The target is a bacterial SET domain-containing protein.

Target sequence: MTSVVEVFHGQAGAGLRAALSLPPGTVVARFEGPVMPWEQVPPEEARHALLLENGLWLVDRGLARLVNHACRPNCRVNGANEIVTSRQIPAGQELTIAYNIVYEGEDPGSWDPRWSFDCACKSDNCRGRVDGYVTPEGRPFRRAGA

Starting minibinder sequence: QRFNRLVLALRASGFSDPEAKRLARETLKRVRGRLSEFNFKQLLAALQIRRKDSPEQVKKFVESFAEKMAAAQ

Backbone model:
């Protein structure tokens, strides 16, 4: 899969984009790398380490670490730690996921304002800031009682 | 809130309320907004996995987590 994506560098840092038109369901990146106890995780890679169910940490050295957030993303992360396109993606378009996915058992209304971050993804629904959960499909939740 | 969520997780690991609050405060001060939502949730999940560890082992882990996150770029 070495030619379906390419790394690019923009003003906001590195990202991943489609090298050619991609159909939906295309695996574009994986979280992959060495697996180790937390104590062995290098500090410079700690923010890219992925906790596994067995308590060990996958230190991601793959392209998945380059995939940025968008408020209307075109990819999702599946249960096999793969980033997969959710729709047809034109060549040259940046590949994105949503960082604010609600996990099973969590209350969508439990967002802590301190979790919010600035966003410049240019999606039509982007408010310049991520301040609430979305579904795994990237759809926002309605506020309770709204 | 991250503070309240982290205190609750630490108390579940056997910390007294004052010690859980102290560790949570120090942890969140150390990372000073460099801790993504994703990695905060991973911290909470890691504490759940480590629920049988002694409070001293948990403290060591949390301090190491904060240190590495503060050092990451």
């Amino acid at each position: 899969m070495t030619s379906v994506v390419e790394v690019f560098h923009g003003q906001a840092g590195a990202g991943l984009r489609a090298a050619l038109s991609l159909p939906p369901g295309t695996v574009v990146a994986r979280f992959e790398g060495p697996v180790m106890p937390w104590e062995q995780v290098p500090p410079e890679e700690a923010r890219h380490a992925l906790l596994l169910e067995n308590g060990l940490w996958l230190v991601d050295r793959g392209l998945a670490r380059l995939v940025n957030h968008a408020c209307r993303p075109n990819c999702r992360v599946n249960g096999a730690n793969e980033i997969v396109t959710s729709r047809q993606i034109p060549a040259g378009q940046e590949l994105t996921i949503a960082y604010n996915i609600v996990y099973e058992g969590e209350d969508p209304g439990s967002w802590d304002p301190r979790w919010s971050f600035d966003c410049a993804c240019k999606s039509d629904n982007c408010r310049g800031r991520v301040d609430g959960y979305v579904t795994p499909e990237g759809r926002p939740f309605r506020r309770a009682g709204a | 809130q991250r503070f309240n969520r982290l205190v609750l997780a630490l108390r579940a690991s056997g910390f007294s309320d004052p010690e859980a609050k102290r560790l949570a405060r120090e942890t969140l001060k150390r990372v000073r907004g460099r801790l993504s939502e994703f990695n905060f949730k991973q911290l909470l999940a890691a504490l759940q996995i480590r629920r049988k560890d002694s409070p001293e082992q948990v403290k060591k882990f949390v301090e190491s987590f904060a240190e590495k996150m503060a050092a990451a770029q």

Nothing here is measured: every structure and every effect on binding is a prediction.

## Mutant 1

Problem: What do R2Q, in helix 1, and K52N, in a loop, do to the starting binder?

Solution: They are predicted to diminish binding and are dropped. Arg2 rests against target Trp115, whereas Gln2 only grazes target Arg114. Binder Gln42 also loses its hydrogen bond to the target's Leu51 backbone. Position 52 makes no lasting contact, but neither change is tested alone.

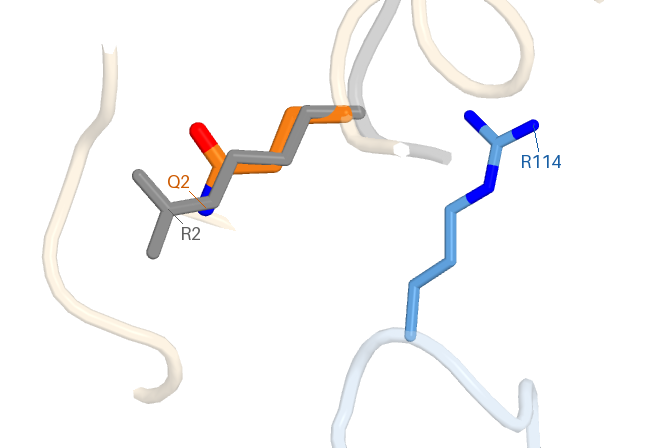
R2Q near target Arg114, with the old binder overlaid on the new pose (old side chain gray, new orange, target blue). The close-ups each come from a single predicted structure, whose polar contacts are dashed; the text counts only contacts that most of the models share.

## Mutant 2

Problem: How does N39H, in helix 3, fare?

Solution: Predicted binding is essentially unchanged, so the starting design remains the current lead. Histidine keeps asparagine's hydrogen bond to the target's Arg47 backbone and leans against that residue, apparently filling the same role.

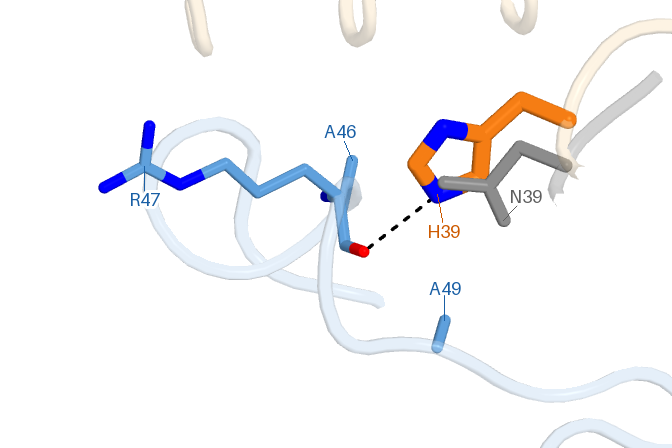
N39H beside target Ala46, Arg47 and Ala49.

## Mutant 3

Problem: What happens with K68Y in helix 4?

Solution: This change is predicted to diminish binding and is set aside. Lys68 hydrogen-bonds to the backbone of target Trp38, Glu39 and Val41. Tyrosine gives up those bonds, keeps the packing against target Trp38 and Pro43, and reaches target Ala46. Here the added packing seems insufficient compensation.

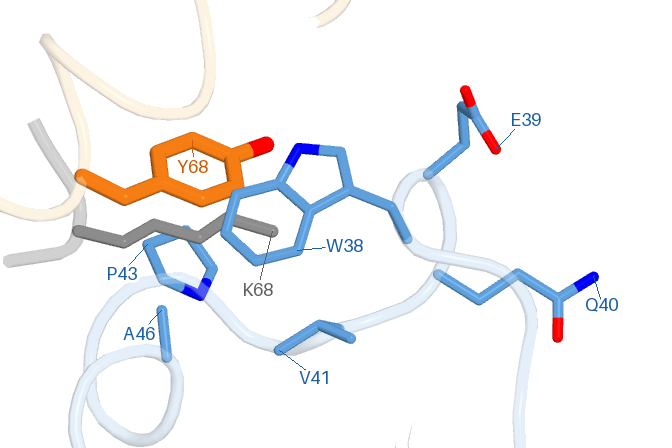
K68Y among target Trp38, Glu39, Val41, Pro43 and Ala46.

## Mutant 4

Problem: What about F38A in helix 3 with M69L in helix 4?

Solution: The pair is predicted to diminish binding sharply and is rejected. Originally, Phe38 lies against target Leu50, and Met69 against target Ala46 and Arg47. The mutant cannot be placed reliably on the target. Lost hydrophobic packing is a plausible cause, though either change could be responsible.

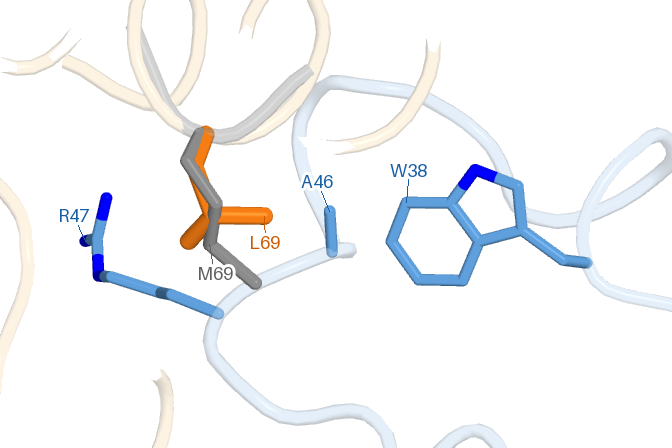
M69L overlaid on the earlier design's pose, near target Trp38, Ala46 and Arg47.

## Mutant 5

Problem: What does R2G do in helix 1?

Solution: It is predicted to boost binding greatly, and this mutant becomes the current lead. Arginine's contact with target Trp115 gives way to a hydrogen bond between the Gly2 backbone and target Asp112. Small, flexible glycine may let the main chain approach more closely. Elsewhere, binder Ala46 meets target Trp57, while binder Gln42 loses its bond to target Ala49.

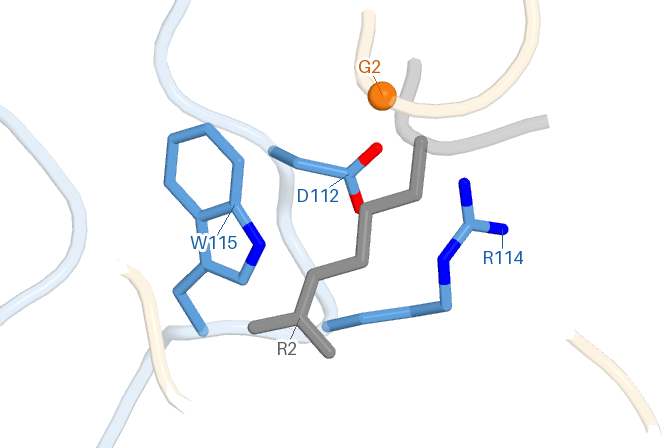
R2G near target Asp112, Arg114 and Trp115.

## Mutant 6

Problem: Which way does F40R, in helix 3, move binding?

Solution: It is predicted to diminish binding severely, so Phe40 stays. Both side chains touch target Trp115, but the mutant loses the bond from binder Gly2 to target Asp112. A neutral ring may seat this tryptophan better than a flexible, charged chain does.

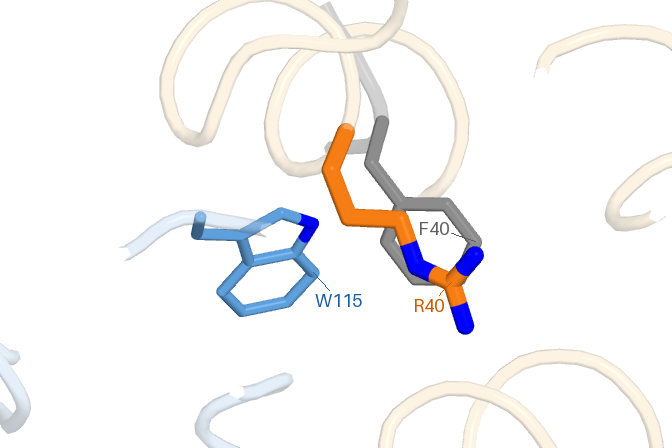
F40R beside target Trp115.

## Mutant 7

Problem: What follows from L8A in helix 1 together with N39H?

Solution: The combination is predicted to boost binding, and both changes join R2G in the current lead. Position 8 has no persistent target contact, and His39 engages target Arg47 as asparagine does, so local contacts do not explain the gain. Farther off, binder Gln42 regains its bond to target Ala49, and binder Phe65 reaches target Trp57, suggesting a subtle resettling.

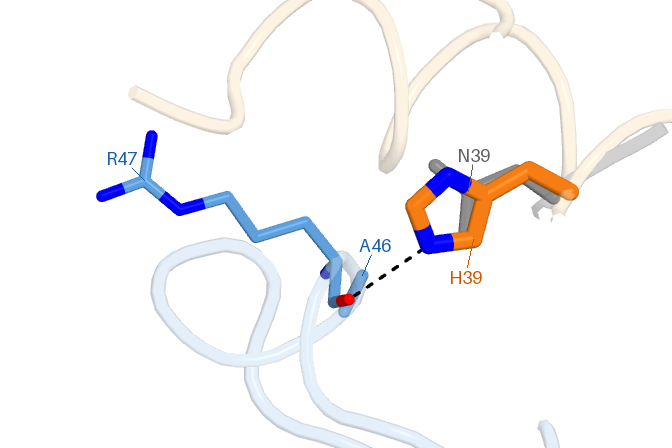
N39H next to target Ala46 and Arg47.

## Mutant 8

Problem: How does the current lead respond to G2Q?

Solution: Glutamine is predicted to diminish binding greatly, and Gly2 is retained. The backbone bond to target Asp112 disappears and the binder shifts. Its Glu37 loses contact with target Trp111 and a hydrogen bond to target Tyr133, while its Phe40 leaves target Trp115. Position 2 thus appears to influence how helix 3 sits.

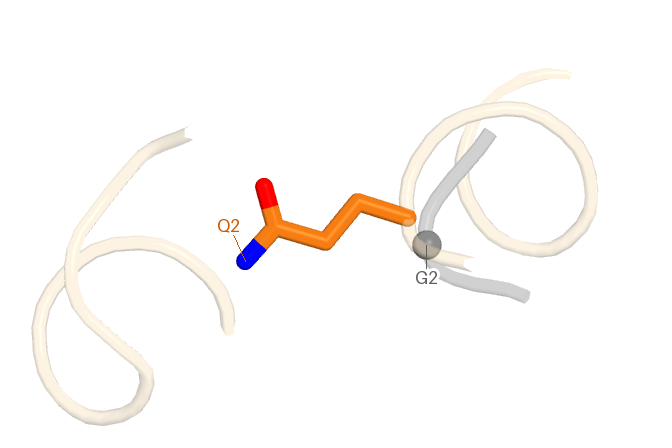
G2Q with the old binder overlaid on the new pose and no target residue close enough to draw.

## Mutant 9

Problem: What if E63Q accompanies K68Y in helix 4?

Solution: Predicted binding holds steady, and neither change is kept. Position 63 makes no stable target contact. Tyr68 again exchanges lysine's hydrogen bonds for contact with target Ala46; the contacts do not show why the outcome differs from that of mutant 3.

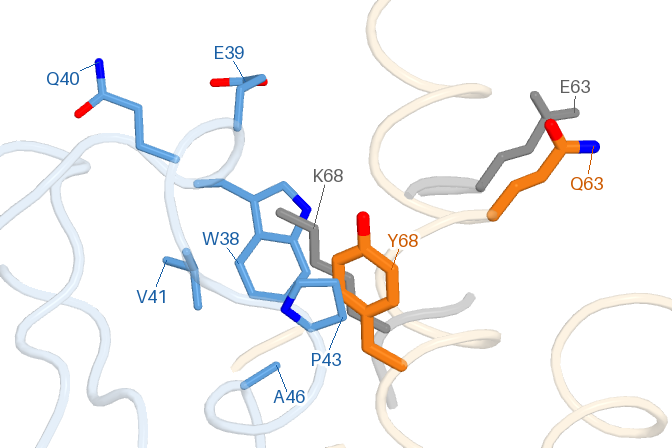
K68Y and E63Q, with target Trp38, Glu39, Val41, Pro43 and Ala46.

## Mutant 10

Problem: What comes of G2Q with the loop change V31T?

Solution: Together they are predicted to diminish binding sharply and are discarded. Gln2 merely brushes target Asp112 instead of bonding to it, and binder Glu37 and Phe40 again lose target Trp111 and Trp115, respectively. Position 31 has no lasting contact, and mutant 8 suggests that G2Q is enough to explain the loss.

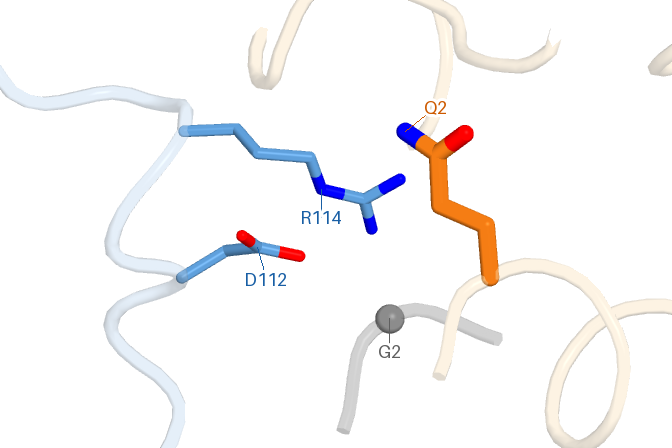
G2Q near target Asp112 and Arg114.

## Mutant 11

Problem: How do Q42V and I49Q, both in helix 3, affect binding?

Solution: They are predicted to diminish it, so the current lead stands. Valine cannot reproduce Gln42's hydrogen bonds to the backbone of target Ala49 and Leu51, and it keeps contact with target Trp57 but not Leu50. Gln49 still touches target Leu51, trading contact with Gly55 for a bond to the Leu52 backbone. That new bond probably fails to offset the losses.

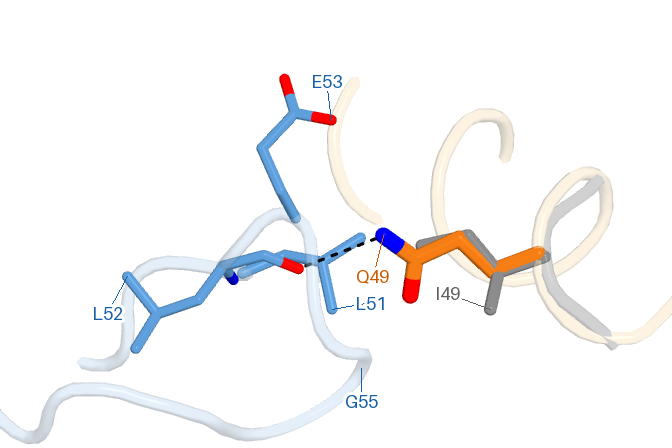
I49Q beside target Leu51, Leu52, Glu53 and Gly55.

## Mutant 12

Problem: What should we expect from E37R in helix 3 with M69Y in helix 4?

Solution: These changes are predicted to diminish binding severely, and neither is adopted. Glu37 nestles against target Trp111, Trp115 and Tyr133, hydrogen-bonding to the tyrosine. Arg37 loses Trp111 but adds a salt bridge to target Glu106 and a bond to the target's Ile101 backbone. Tyr69 keeps target Arg47 but loses target Ala46. Extra polar contacts apparently need not make up for an altered fit.

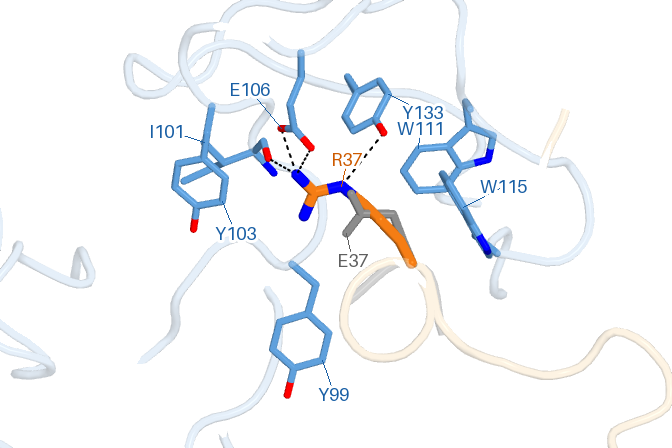
E37R among target Ile101, Tyr103, Glu106, Trp111, Trp115 and Tyr133.

## Mutant 13

Problem: And E37N paired with F61H in helix 4?

Solution: This pair is predicted to diminish binding greatly and is left behind. Asn37 keeps glutamate's aromatic neighbours but bonds to the target's Tyr99 backbone instead of Tyr133. Phe61 touches target Trp38 and Trp57, whereas the smaller, more polar histidine touches only Trp38. Binder Ala46 also loses Trp57. Either change could account for the result.

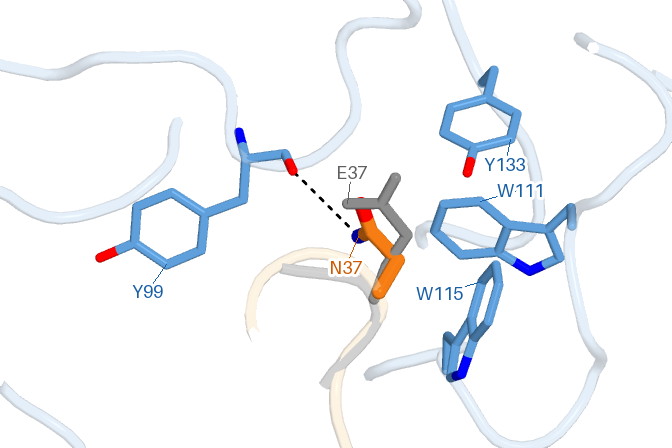
E37N among target Tyr99, Trp111, Trp115 and Tyr133.

## Mutant 14

Problem: What does I49L do in helix 3?

Solution: Modelled binding stays about the same, and Ile49 remains. Leucine preserves the contact with target Leu51 but not with target Gly55, suggesting that hydrophobic packing against Leu51 matters more.

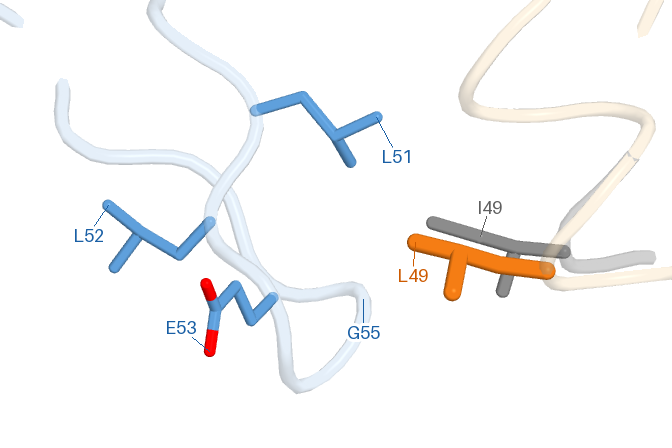
I49L beside target Leu51, Leu52, Glu53 and Gly55.

## Mutant 15

Problem: How do A45V in helix 3 and S64F in helix 4 fare?

Solution: They are predicted to diminish binding sharply and are rejected. Val45 presses on target Leu51, which alanine only skims. Phe64 replaces serine's hydrogen bond to target Trp38 with packing against target Glu39. Binder Ala46 and Met69 lose target Trp57 and Arg47, respectively, so the added bulk may push neighbours out of place.

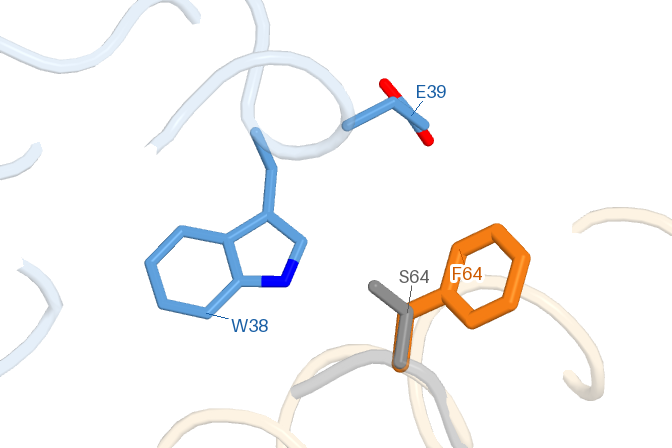
S64F near target Trp38 and Glu39.

## Mutant 16

Problem: What results from the loop change L35N combined with K68Y?

Solution: The mutant is predicted to boost binding and becomes the current lead. Leu35 hardly reaches target Trp115, whereas Asn35 settles against target Tyr99. Binder Leu28 and Arg32 now meet target Arg114, despite the arginines' like charges. Tyr68 makes its familiar trade of hydrogen bonds for packing. Since K68Y brings no gain in mutants 3 and 9, L35N may contribute, but it is never tested alone.

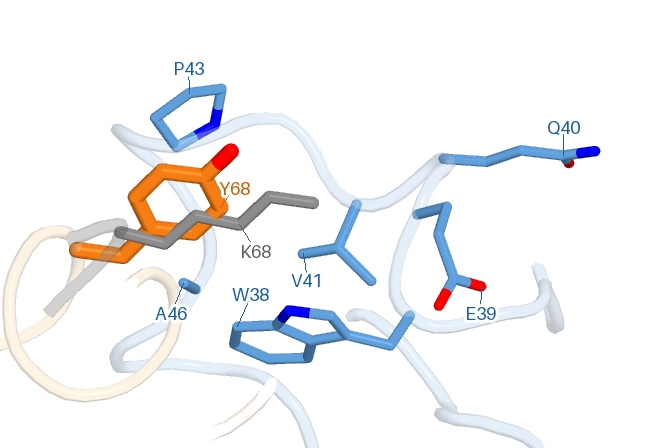
K68Y with target Trp38, Glu39, Val41, Pro43 and Ala46.

## What the target wants

The best design overall is mutant 16, carrying R2G, L8A, L35N, N39H and K68Y. Together these are predicted to boost binding greatly over the start, with a confidently modelled interface.

Final sequence: QGFNRLVAALRASGFSDPEAKRLARETLKRVRGRNSEFHFKQLLAALQIRRKDSPEQVKKFVESFAEYMAAAQ

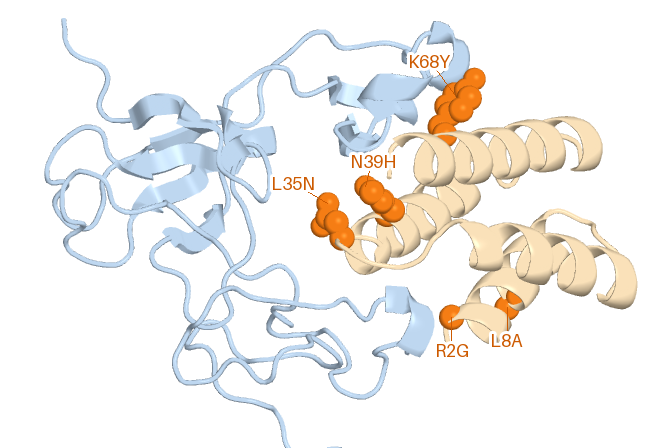
The final complex, with the target pale blue, the binder pale orange and side chains that differ from the start as orange spheres.

Around the target's Trp111, Asp112, Trp115 and Tyr133, the predictions favor glycine at binder position 2 for a backbone hydrogen bond, glutamate at 37 and phenylalanine at 40. Asparagine at 35 suits nearby target Tyr99, at least alongside Tyr68.

Along target Arg47 to Trp57, they favor side chains that hydrogen-bond to backbone, namely binder Gln42 and asparagine or histidine at 39, flanked by hydrophobic Phe38 and isoleucine or leucine at 49. Binder Lys41 and Arg50 supply salt bridges to target Glu106 and Glu39, though neither is varied.

On helix 4, the favored arrangement surrounds target Trp38 with aromatic Phe61 and Phe65 and small, polar Ser64, while flexible Met69 covers target Ala46 and Arg47. The choice of lysine or tyrosine at 68 appears to depend on the rest of the binder.

The predictions most clearly disfavor glutamine at 2 and arginine at 40. With less certainty, because the changes come in pairs, they also argue against replacing Glu37, Gln42 or Met69, shrinking Phe38 or Phe61, and adding bulk at 45 and 64.